# Mutating a minibinder against a RES domain-containing protein

The starting design is a 68-residue minibinder with three helices, set against a RES domain-containing protein from Desulfobacterales. Nothing here is measured: the structures and the effects on binding all come from a structure prediction model.

Target sequence: MEIASYRIVKQRHVASAFDGEGARRNGGRWNSSGIPLVYTSESLALCCLEIFVHLPSYKLLQEYVYIVVQFDSDLVTDAEISKGWDSRPVSRSSQSIGNQWVRDGKSPVLKVPSVIIPDGSNYLLNVGHPDFSKIRIGEPMPMSFDPRLLKG

Starting binder: SEAEKMMYLMFEFFIMVGGDDDEDLEETLEMMREVMKNMGFSDKEIKEAVKLFRKVFKAWKKNGSYLV

In silico complex, binder last:
Amino acid sequence: MEIASYRIVKQRHVASAFDGEGARRNGGRWNSSGIPLVYTSESLALCCLEIFVHLPSYKLLQEYVYIVVQFDSDLVTDAEISKGWDSRPVSRSSQSIGNQWVRDGKSPVLKVPSVIIPDGSNYLLNVGHPDFSKIRIGEPMPMSFDPRLLKG
Amino acid sequence: SEAEKMMYLMFEFFIMVGGDDDEDLEETLEMMREVMKNMGFSDKEIKEAVKLFRKVFKAWKKNGSYLV
Repeated sequence: MEIASYRIVKQRHVASAFDGEGARRNGGRWNSSGIPLVYTSESLALCCLEIFVHLPSYKLLQEYVYIVVQFDSDLVTDAEISKGWDSRPVSRSSQSIGNQWVRDGKSPVLKVPSVIIPDGSNYLLNVGHPDFSKIRIGEPMPMSFDPRLLKG
Repeated sequence: SEAEKMMYLMFEFFIMVGGDDDEDLEETLEMMREVMKNMGFSDKEIKEAVKLFRKVFKAWKKNGSYLV
């Protein structure tokens, strides 16, 4: 089964959108620093609704693009999630999940829950995985308040 | 607090979109100020959220996590 996920980036960062360096330098919710991976979201429209709906103008949206990422569901591991994964600030236990997934080389894609989208998911991409080449990366698309962004 | 929750939501967005350097930081703070203003947060609440965001950013750059 084919899955679509979305990478939202600032236009000036398009060339580095899938090199995993941002997460490697600084870490994130699901990885500590030193581990290259890419964060993508299951639903672009729902992310926009949580944040962009409150903007008074579309000017700030013009600085963003999105990239559609497509892959077979067979490439996906579902993360085993413990309580506290959504803590503010981030817990070391959630970071250990992504760290171990990359270390184990189980799959090129890990499905994790999203704190931005209630009941939604993010897909993490292991850029160093042998099967990363099976992930299809689309062209950058302008970030406008497009009605299609409101469909999950 | 609600302002603190909004700050952490904006920080998660910052990470999701590949935020990294001081230019990315300042652009996201501008967006956060506008979002919070439009949602009816006070100037004081927004200033405190900006302070907290900067503190979390520094911790994140130093430690690879935003535990502060």

Helix 1 of the binder lays hydrophobic side chains against target Ile51, Phe52, Tyr64 and Ile116. Helix 2 begins with acidic residues facing target Lys10 and Arg12, then runs past target His54 and Leu60. Helix 3 meets target Asn26, and the tail rests on target Pro89 and Val90. Every mutation is in the binder, and each mutant is made from and compared with the template, the best design so far.

1. Y8S, M10V and F13A shrink three helix 1 side chains. Tyr8 lies against target Arg88 and Pro89, Met10 against target Ile51, and Phe13 against target Ile51, Phe52 and Tyr64. On this prediction, the mutations would make binding weaker. The mutant cannot be placed reliably, plausibly because so much hydrophobic surface disappears at once. The template stays.

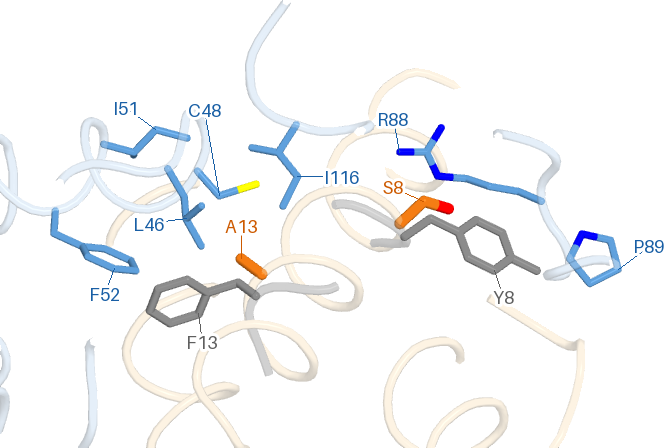
F13A and Y8S near target Ile51, Phe52, Arg88 and Pro89, with old side chains gray, new ones orange and target residues blue. Throughout, dashed lines are the polar contacts of just the one model drawn; the discussion ignores those that don't recur across predictions.

2. The next mutant combines I15V, M39F, K61S and G64S. Ile15 grazes target Gly28, Met39 touches target His54, Lys61 hydrogen-bonds to target Asn26, and the Gly64 backbone bonds to target Gln95. The predicted effect on affinity is detrimental. No dependable complex emerges, so the cause is unclear, although serine may be too short to replace Lys61. The mutant is discarded.

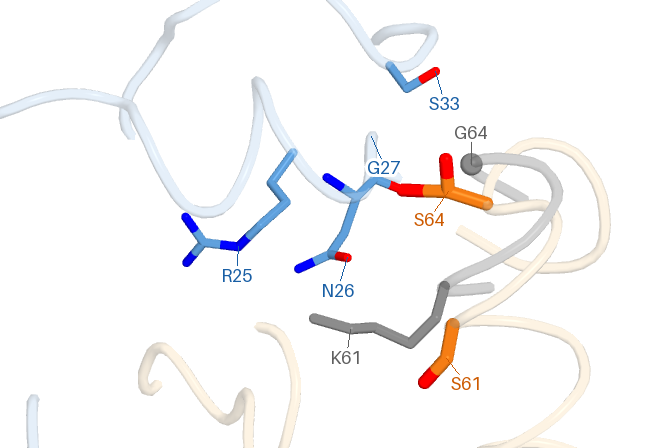
G64S and K61S beside target Arg25, Asn26, Gly27 and Ser33.

3. M31F replaces a helix 2 methionine that contacts target Phe52, Leu60 and Tyr64. In the model, it leaves the binder's hold on the target about as it was. The ring also reaches target Ile51 and Leu55, but helix 3 loses hydrogen bonds to target Asn26 and Gly27, which may offset the added packing. The template is unchanged.

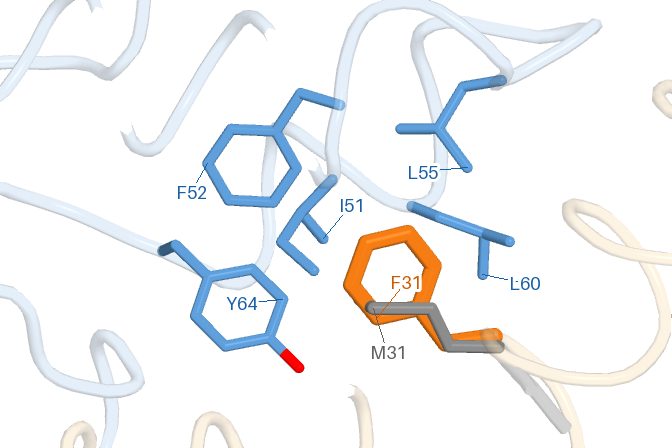
M31F among target Ile51, Phe52, Leu55, Leu60 and Tyr64.

4. V17W, D20Q, E27W and M31V come together. Val17 touches target Ile8 and Tyr64, Asp20 pairs with target Arg25, Glu27 pairs with target Lys10 and Arg12, and Met31 sits against target Phe52, Leu60 and Tyr64. Calculations indicate that the set disfavors complex formation. Its position on the target is uncertain; two bulky tryptophans may crowd the interface just as two acidic partners are removed. None is kept.

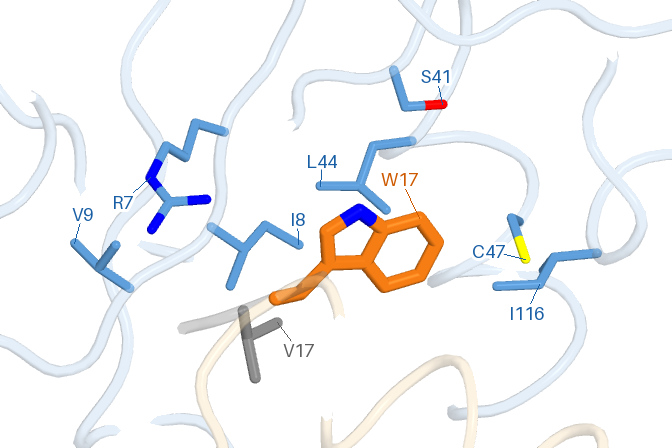
V17W near target Arg7, Ile8, Val9 and Ile116.

5. G18Y, D24N, G64A and Y66L alter three loop positions and helix 2. Gly18 skims target Arg7 and His13, Asp24 engages target Lys10, Arg12 and His13, Gly64 bonds to target Gln95, and Tyr66 meets target Arg29, Pro89 and Val90. Introduce these and the expected result is a decline in binding. The model finds no convincing arrangement. Lost charge or strained loops could be responsible, since glycine allows backbone angles that other residues resist. The template stands.

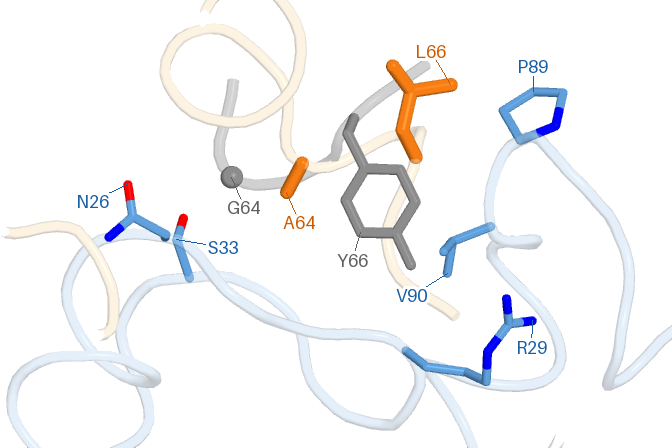
G64A and Y66L with target Asn26, Arg29, Pro89 and Val90.

6. K5D, V17T, M31F and Y66W span the chain. Lys5 hardly reaches target Arg88, Val17 touches target Ile8 and Tyr64, Met31 contacts target Phe52, Leu60 and Tyr64, and Tyr66 covers target Pro89 and Val90 while bonding to target Arg29. Against the target, this mutant shows a large gain in predicted affinity. Asp5 forms a salt bridge with Arg88, Thr17 adds a backbone hydrogen bond to target Lys10, and Phe31 extends to target Ile51 and Leu55. Trp66 keeps the packing without the Arg29 bond. Exchanging a like charge for an opposite one is an appealing explanation, but no single mutation can be credited. All four enter the template.

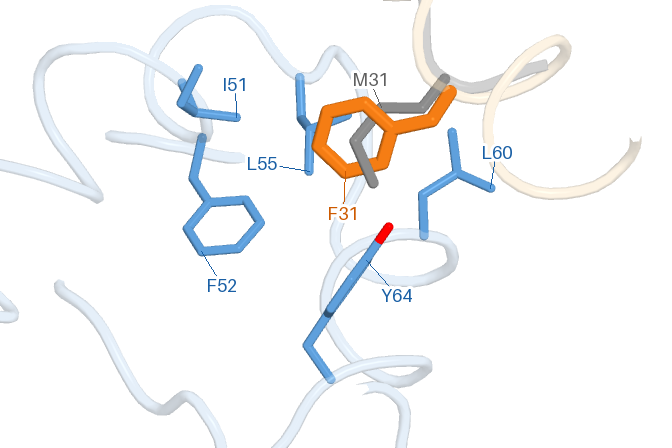
M31F surrounded by target Ile51, Phe52, Leu55, Leu60 and Tyr64.

7. F31W, E34Q and W60R follow. Phe31 occupies the hydrophobic patch around target Phe52, Glu34 touches target Pro56 and Leu60, and Trp60 hydrogen-bonds to the backbone of target Asn26 and Gly27. On this prediction, the trio would make binding weaker. Trp31 finds no new partners, Gln34 loses Leu60, and Arg60 touches Asn26 without either backbone bond. These losses may explain the decline, and the mutant is set aside.

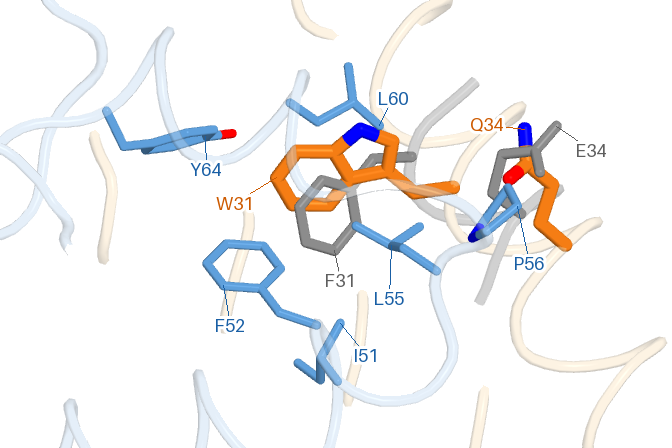
F31W and E34Q beside target Phe52, Leu55, Pro56, Leu60 and Tyr64.

8. D5L, E12D, I15L and M39Q are made together. Asp5 pairs with target Arg88, Glu12 pairs with target Arg29 and touches target Val115 and Ile116, Ile15 brushes target Gly27 and Gly28, and Met39 meets target His54. The computed effect on affinity is strongly detrimental. No trustworthy complex is obtained. Leucine cannot form the Arg88 salt bridge, which is one possible cause among several. The template stays.

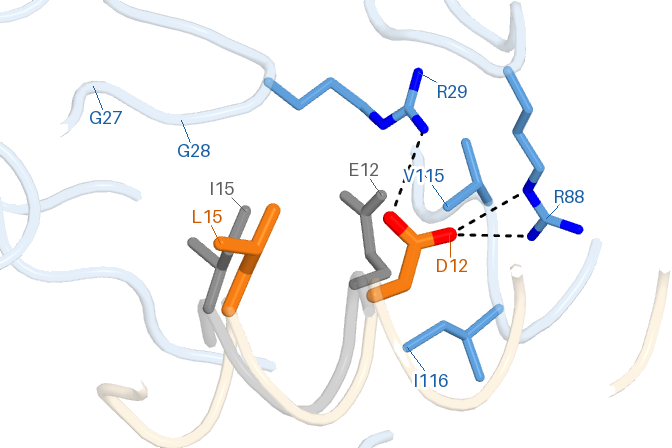
E12D and I15L near target Gly27, Gly28, Arg29, Val115 and Ile116.

9. E23R reverses the charge of a helix 2 residue that forms a salt bridge with target Arg12. It leaves the predicted hold on the target essentially as it was. Arg23 still lies against Arg12 despite their like charges. The original bridge therefore seems dispensable, perhaps because binder Asp24 also pairs with that arginine. The mutation is not adopted.

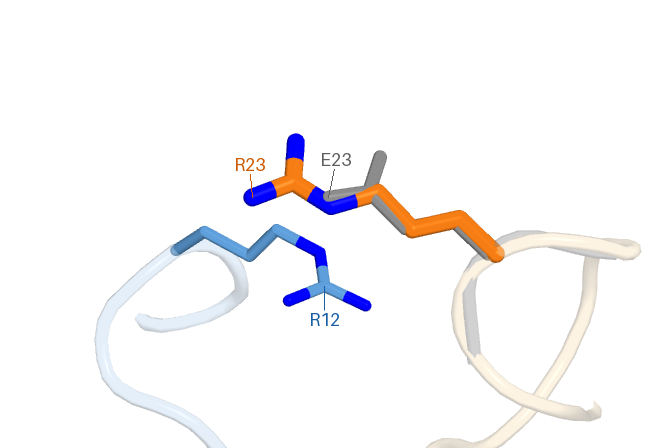
E23R next to target Arg12.

10. F13T replaces the helix 1 ring that contacts target Ile51, Phe52, Tyr64 and Ile116. Calculations indicate that it disfavors complex formation. Thr13 only skims target Cys47 and Ile116, while binder Leu9 and Thr17 lose contact with Ile51 and Tyr64, respectively. A small, polar side chain probably leaves this hydrophobic site underfilled, consistent with the alanine in mutant 1. Phe13 is retained.

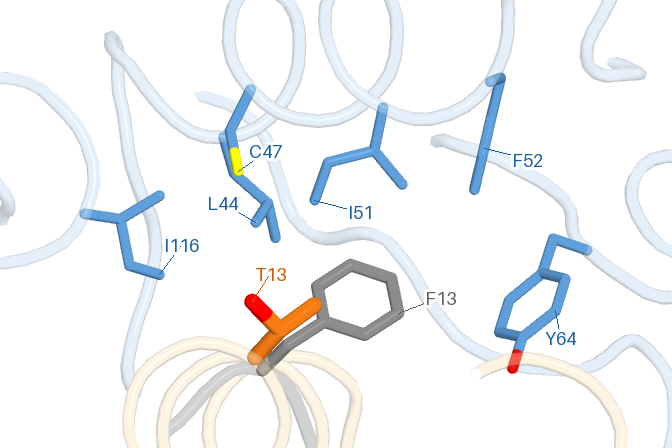
F13T among target Cys47, Ile51, Phe52, Tyr64 and Ile116.

11. T17V restores the original residue where Thr17 touches target Ile8 and Tyr64 and makes a backbone hydrogen bond to target Lys10. Introduce it and the model gives no real shift in binding. Val17 keeps these contacts and adds packing with target Val9 and Lys10. The backbone bond evidently needs no hydroxyl, and the similarly shaped side chains seem interchangeable. The template keeps threonine.

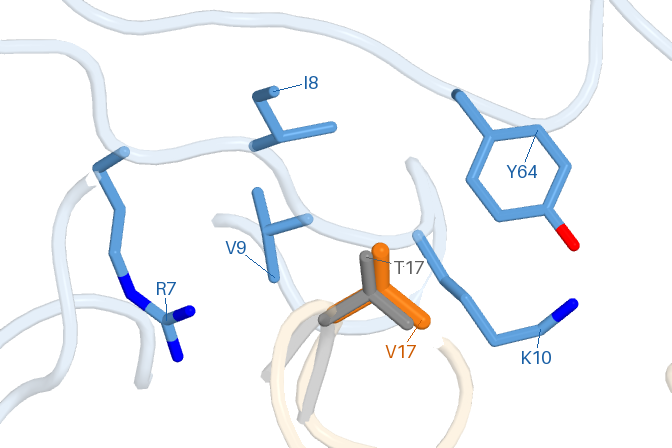
T17V alongside target Ile8, Val9, Lys10 and Tyr64.

12. D5E, E27H and F31H act on three sites. Asp5 pairs with target Arg88, Glu27 pairs with target Lys10 and Arg12 near the like-charged target Glu63, and Phe31 fills the patch around target Phe52. This mutant shows a loss in predicted affinity. Glu5 scarcely meets Arg88, and His27 trades its salt bridges for a hydrogen bond to Lys10. His31 bonds to Glu63 but gives up target Ile51, Phe52 and Leu55. The new polar bonds probably cannot repay the lost packing and charge pairs. None is carried forward.

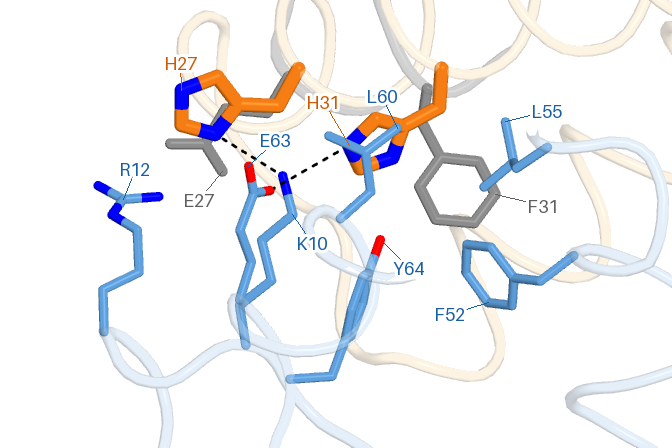
F31H and E27H with target Lys10, Arg12, Phe52, Glu63 and Tyr64.

13. I15T changes a helix 1 residue in marginal contact with target Gly27 and Gly28. On this prediction, it would make binding little different. Thr15 has no persistent partner on the target, so the isoleucine probably contributes little here. The template is unchanged.

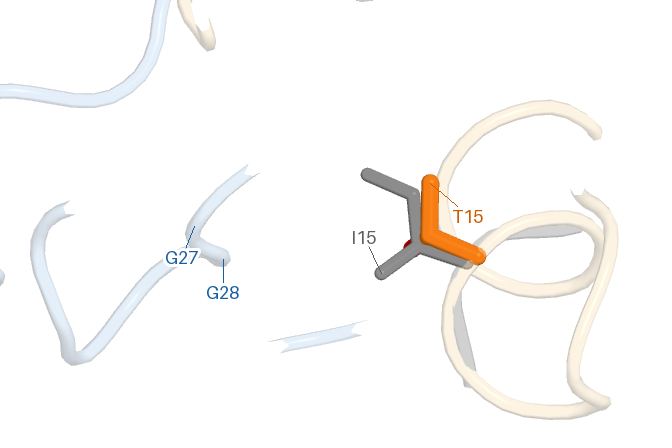
I15T near target Gly27 and Gly28.

14. D5A, E23Y, D24E and E27Q all replace acidic residues. Asp5 pairs with target Arg88, and Glu23, Asp24 and Glu27 all pair with target Arg12. Asp24 also bonds to target His13, and Glu27 pairs with target Lys10. The expected effect on affinity is severely detrimental. The binder has no well-defined placement, possibly because three negative charges vanish while a fourth is repositioned. The mutant is dropped.

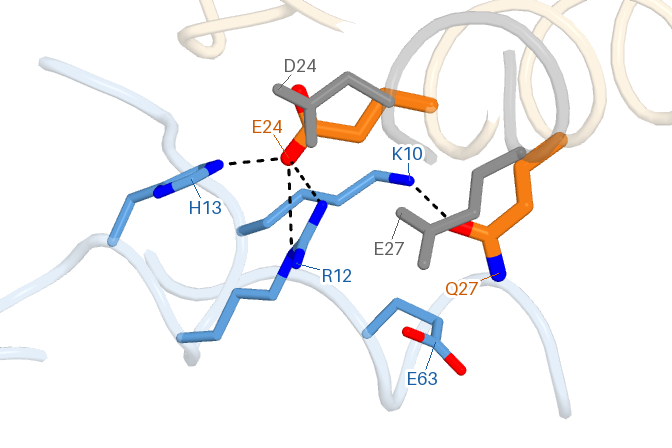
D24E and E27Q facing target Lys10, Arg12, His13 and Glu63.

15. The next set is E12D, E23W, F31G and L67F. Glu12 pairs with target Arg29, Glu23 pairs with target Arg12, Phe31 nestles against target Phe52 and its neighbors, and Leu67 touches target Pro89. Together they leave the modelled hold on the target much looser. The complex is too uncertain to inspect. F31G is a natural suspect, since glycine both empties the hydrophobic patch and tends to destabilize helices, but it is not tested alone. The template stands.

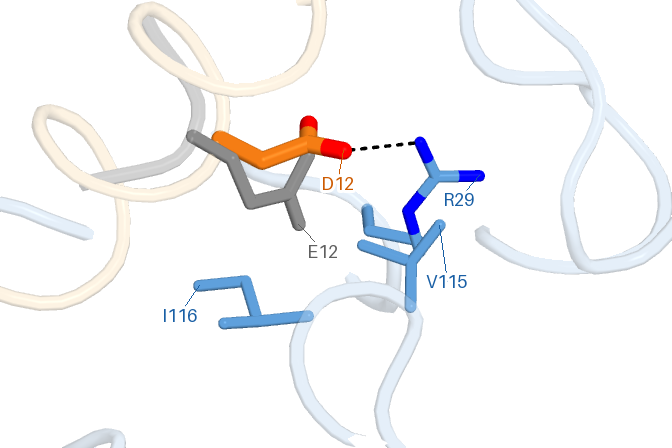
E12D beside target Arg29, Val115 and Ile116.

16. L9W, F13V, D24Q and E34L affect the first two helices. Leu9 and Phe13 both contact target Ile51 and Ile116, Asp24 engages target Lys10, Arg12 and His13, and Glu34 touches target Pro56 and Leu60. Calculations indicate that the combination strongly disfavors complex formation. No credible docking results. Shrinking Phe13 again probably hurts, though crowding by Trp9 or the lost Asp24 charge could also contribute. All four are discarded.

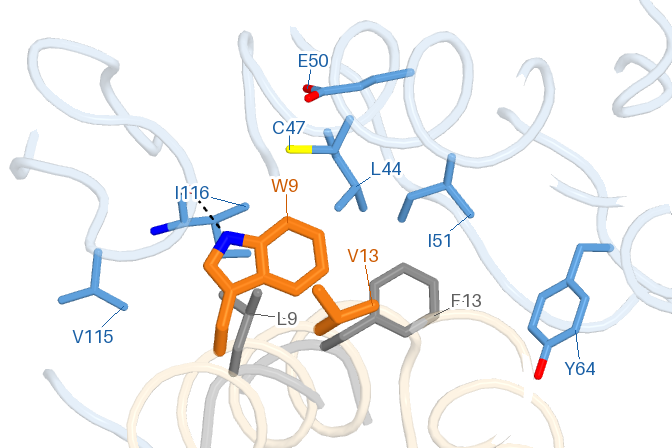
L9W and F13V near target Ile51, Tyr64, Val115 and Ile116.

17. E27Q alone neutralizes the glutamate that pairs with target Lys10 and Arg12 but also lies close to target Glu63. Introduce it and the prediction is an improvement in binding. Gln27 settles against Glu63. Elsewhere in the binder, Phe14 and Thr28 pick up contacts with Lys10, and Thr17 with target Val9. Relief of repulsion, together with this closer fit, seems to outweigh the lost salt bridges. Its companions therefore probably account for the decline of mutant 14. E27Q joins the template.

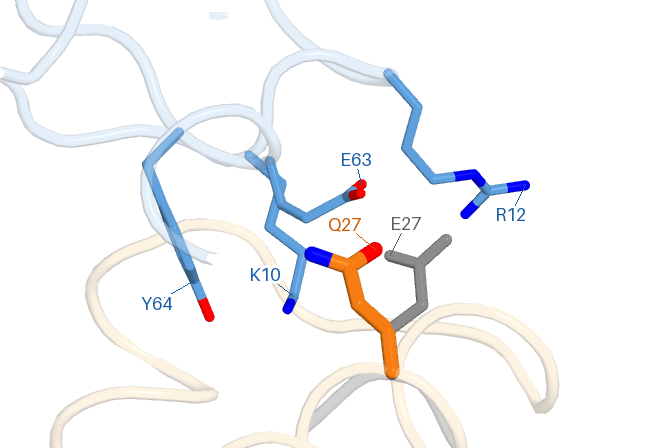
E27Q among target Lys10, Arg12, Glu63 and Tyr64.

18. E4R, E12D and E23R change three glutamates. Glu4 has no lasting target contact, Glu12 pairs with target Arg29 and touches target Val115 and Ile116, and Glu23 pairs with target Arg12. This mutant shows a gain in predicted affinity. Arg4 hydrogen-bonds to the backbone of target Arg88, Asp12 keeps Arg29 and Val115, and Arg23 lies against Arg12. Binder Tyr8, Leu9 and Ile15 also gain contacts. E23R was neutral in an earlier template, which points toward the helix 1 mutations without separating them. All three are kept.

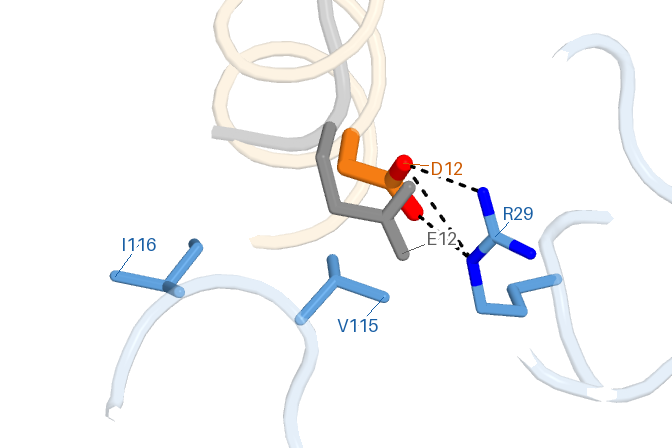
E12D with target Arg29, Val115 and Ile116.

Mutant 18 is the best design overall, with a confidently modelled interface and far better predicted binding than the start. It carries E4R, K5D, E12D, V17T, E23R, E27Q, M31F and Y66W.

Final binder: SEARDMMYLMFDFFIMTGGDDDRDLEQTLEFMREVMKNMGFSDKEIKEAVKLFRKVFKAWKKNGSWLV

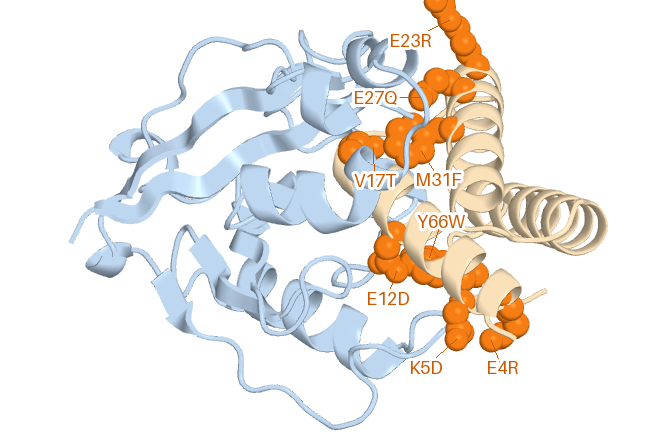
The whole final complex, with the target pale blue, the binder pale orange and side chains that differ from the start as orange spheres.

The predictions favor a well-filled hydrophobic center. Binder Phe13 and Phe31, supported by Leu9, cover target Ile51, Phe52, Leu55, Tyr64 and Ile116. The evidence for a large hydrophobic side chain is clearest at position 13; at 31, methionine does about as well as phenylalanine in the starting design. Position 17 accepts valine or threonine, whose backbone bonds to target Lys10.

Around this center, the predictions favor polar groups matched to their whole neighborhood. Neutral glutamine suits binder position 27, where target Glu63 sits beside the basic residues. The best design places aspartates at 5, 12 and 24 opposite target Arg88, Arg29 and Arg12, Arg4 at the Arg88 backbone, Trp60 at target Asn26, and Trp66 over target Pro89 and Val90, although none of these is tested singly. Positions 15 and 23 appear tolerant.

The changes to avoid, on these predictions, are shrinking Phe13 and restoring the negative charge at 27. With less certainty, because they occur only in combinations, the same goes for small or polar residues at 31, tryptophan at 9 or 17, and replacing Asp5, Asp24 or Trp60.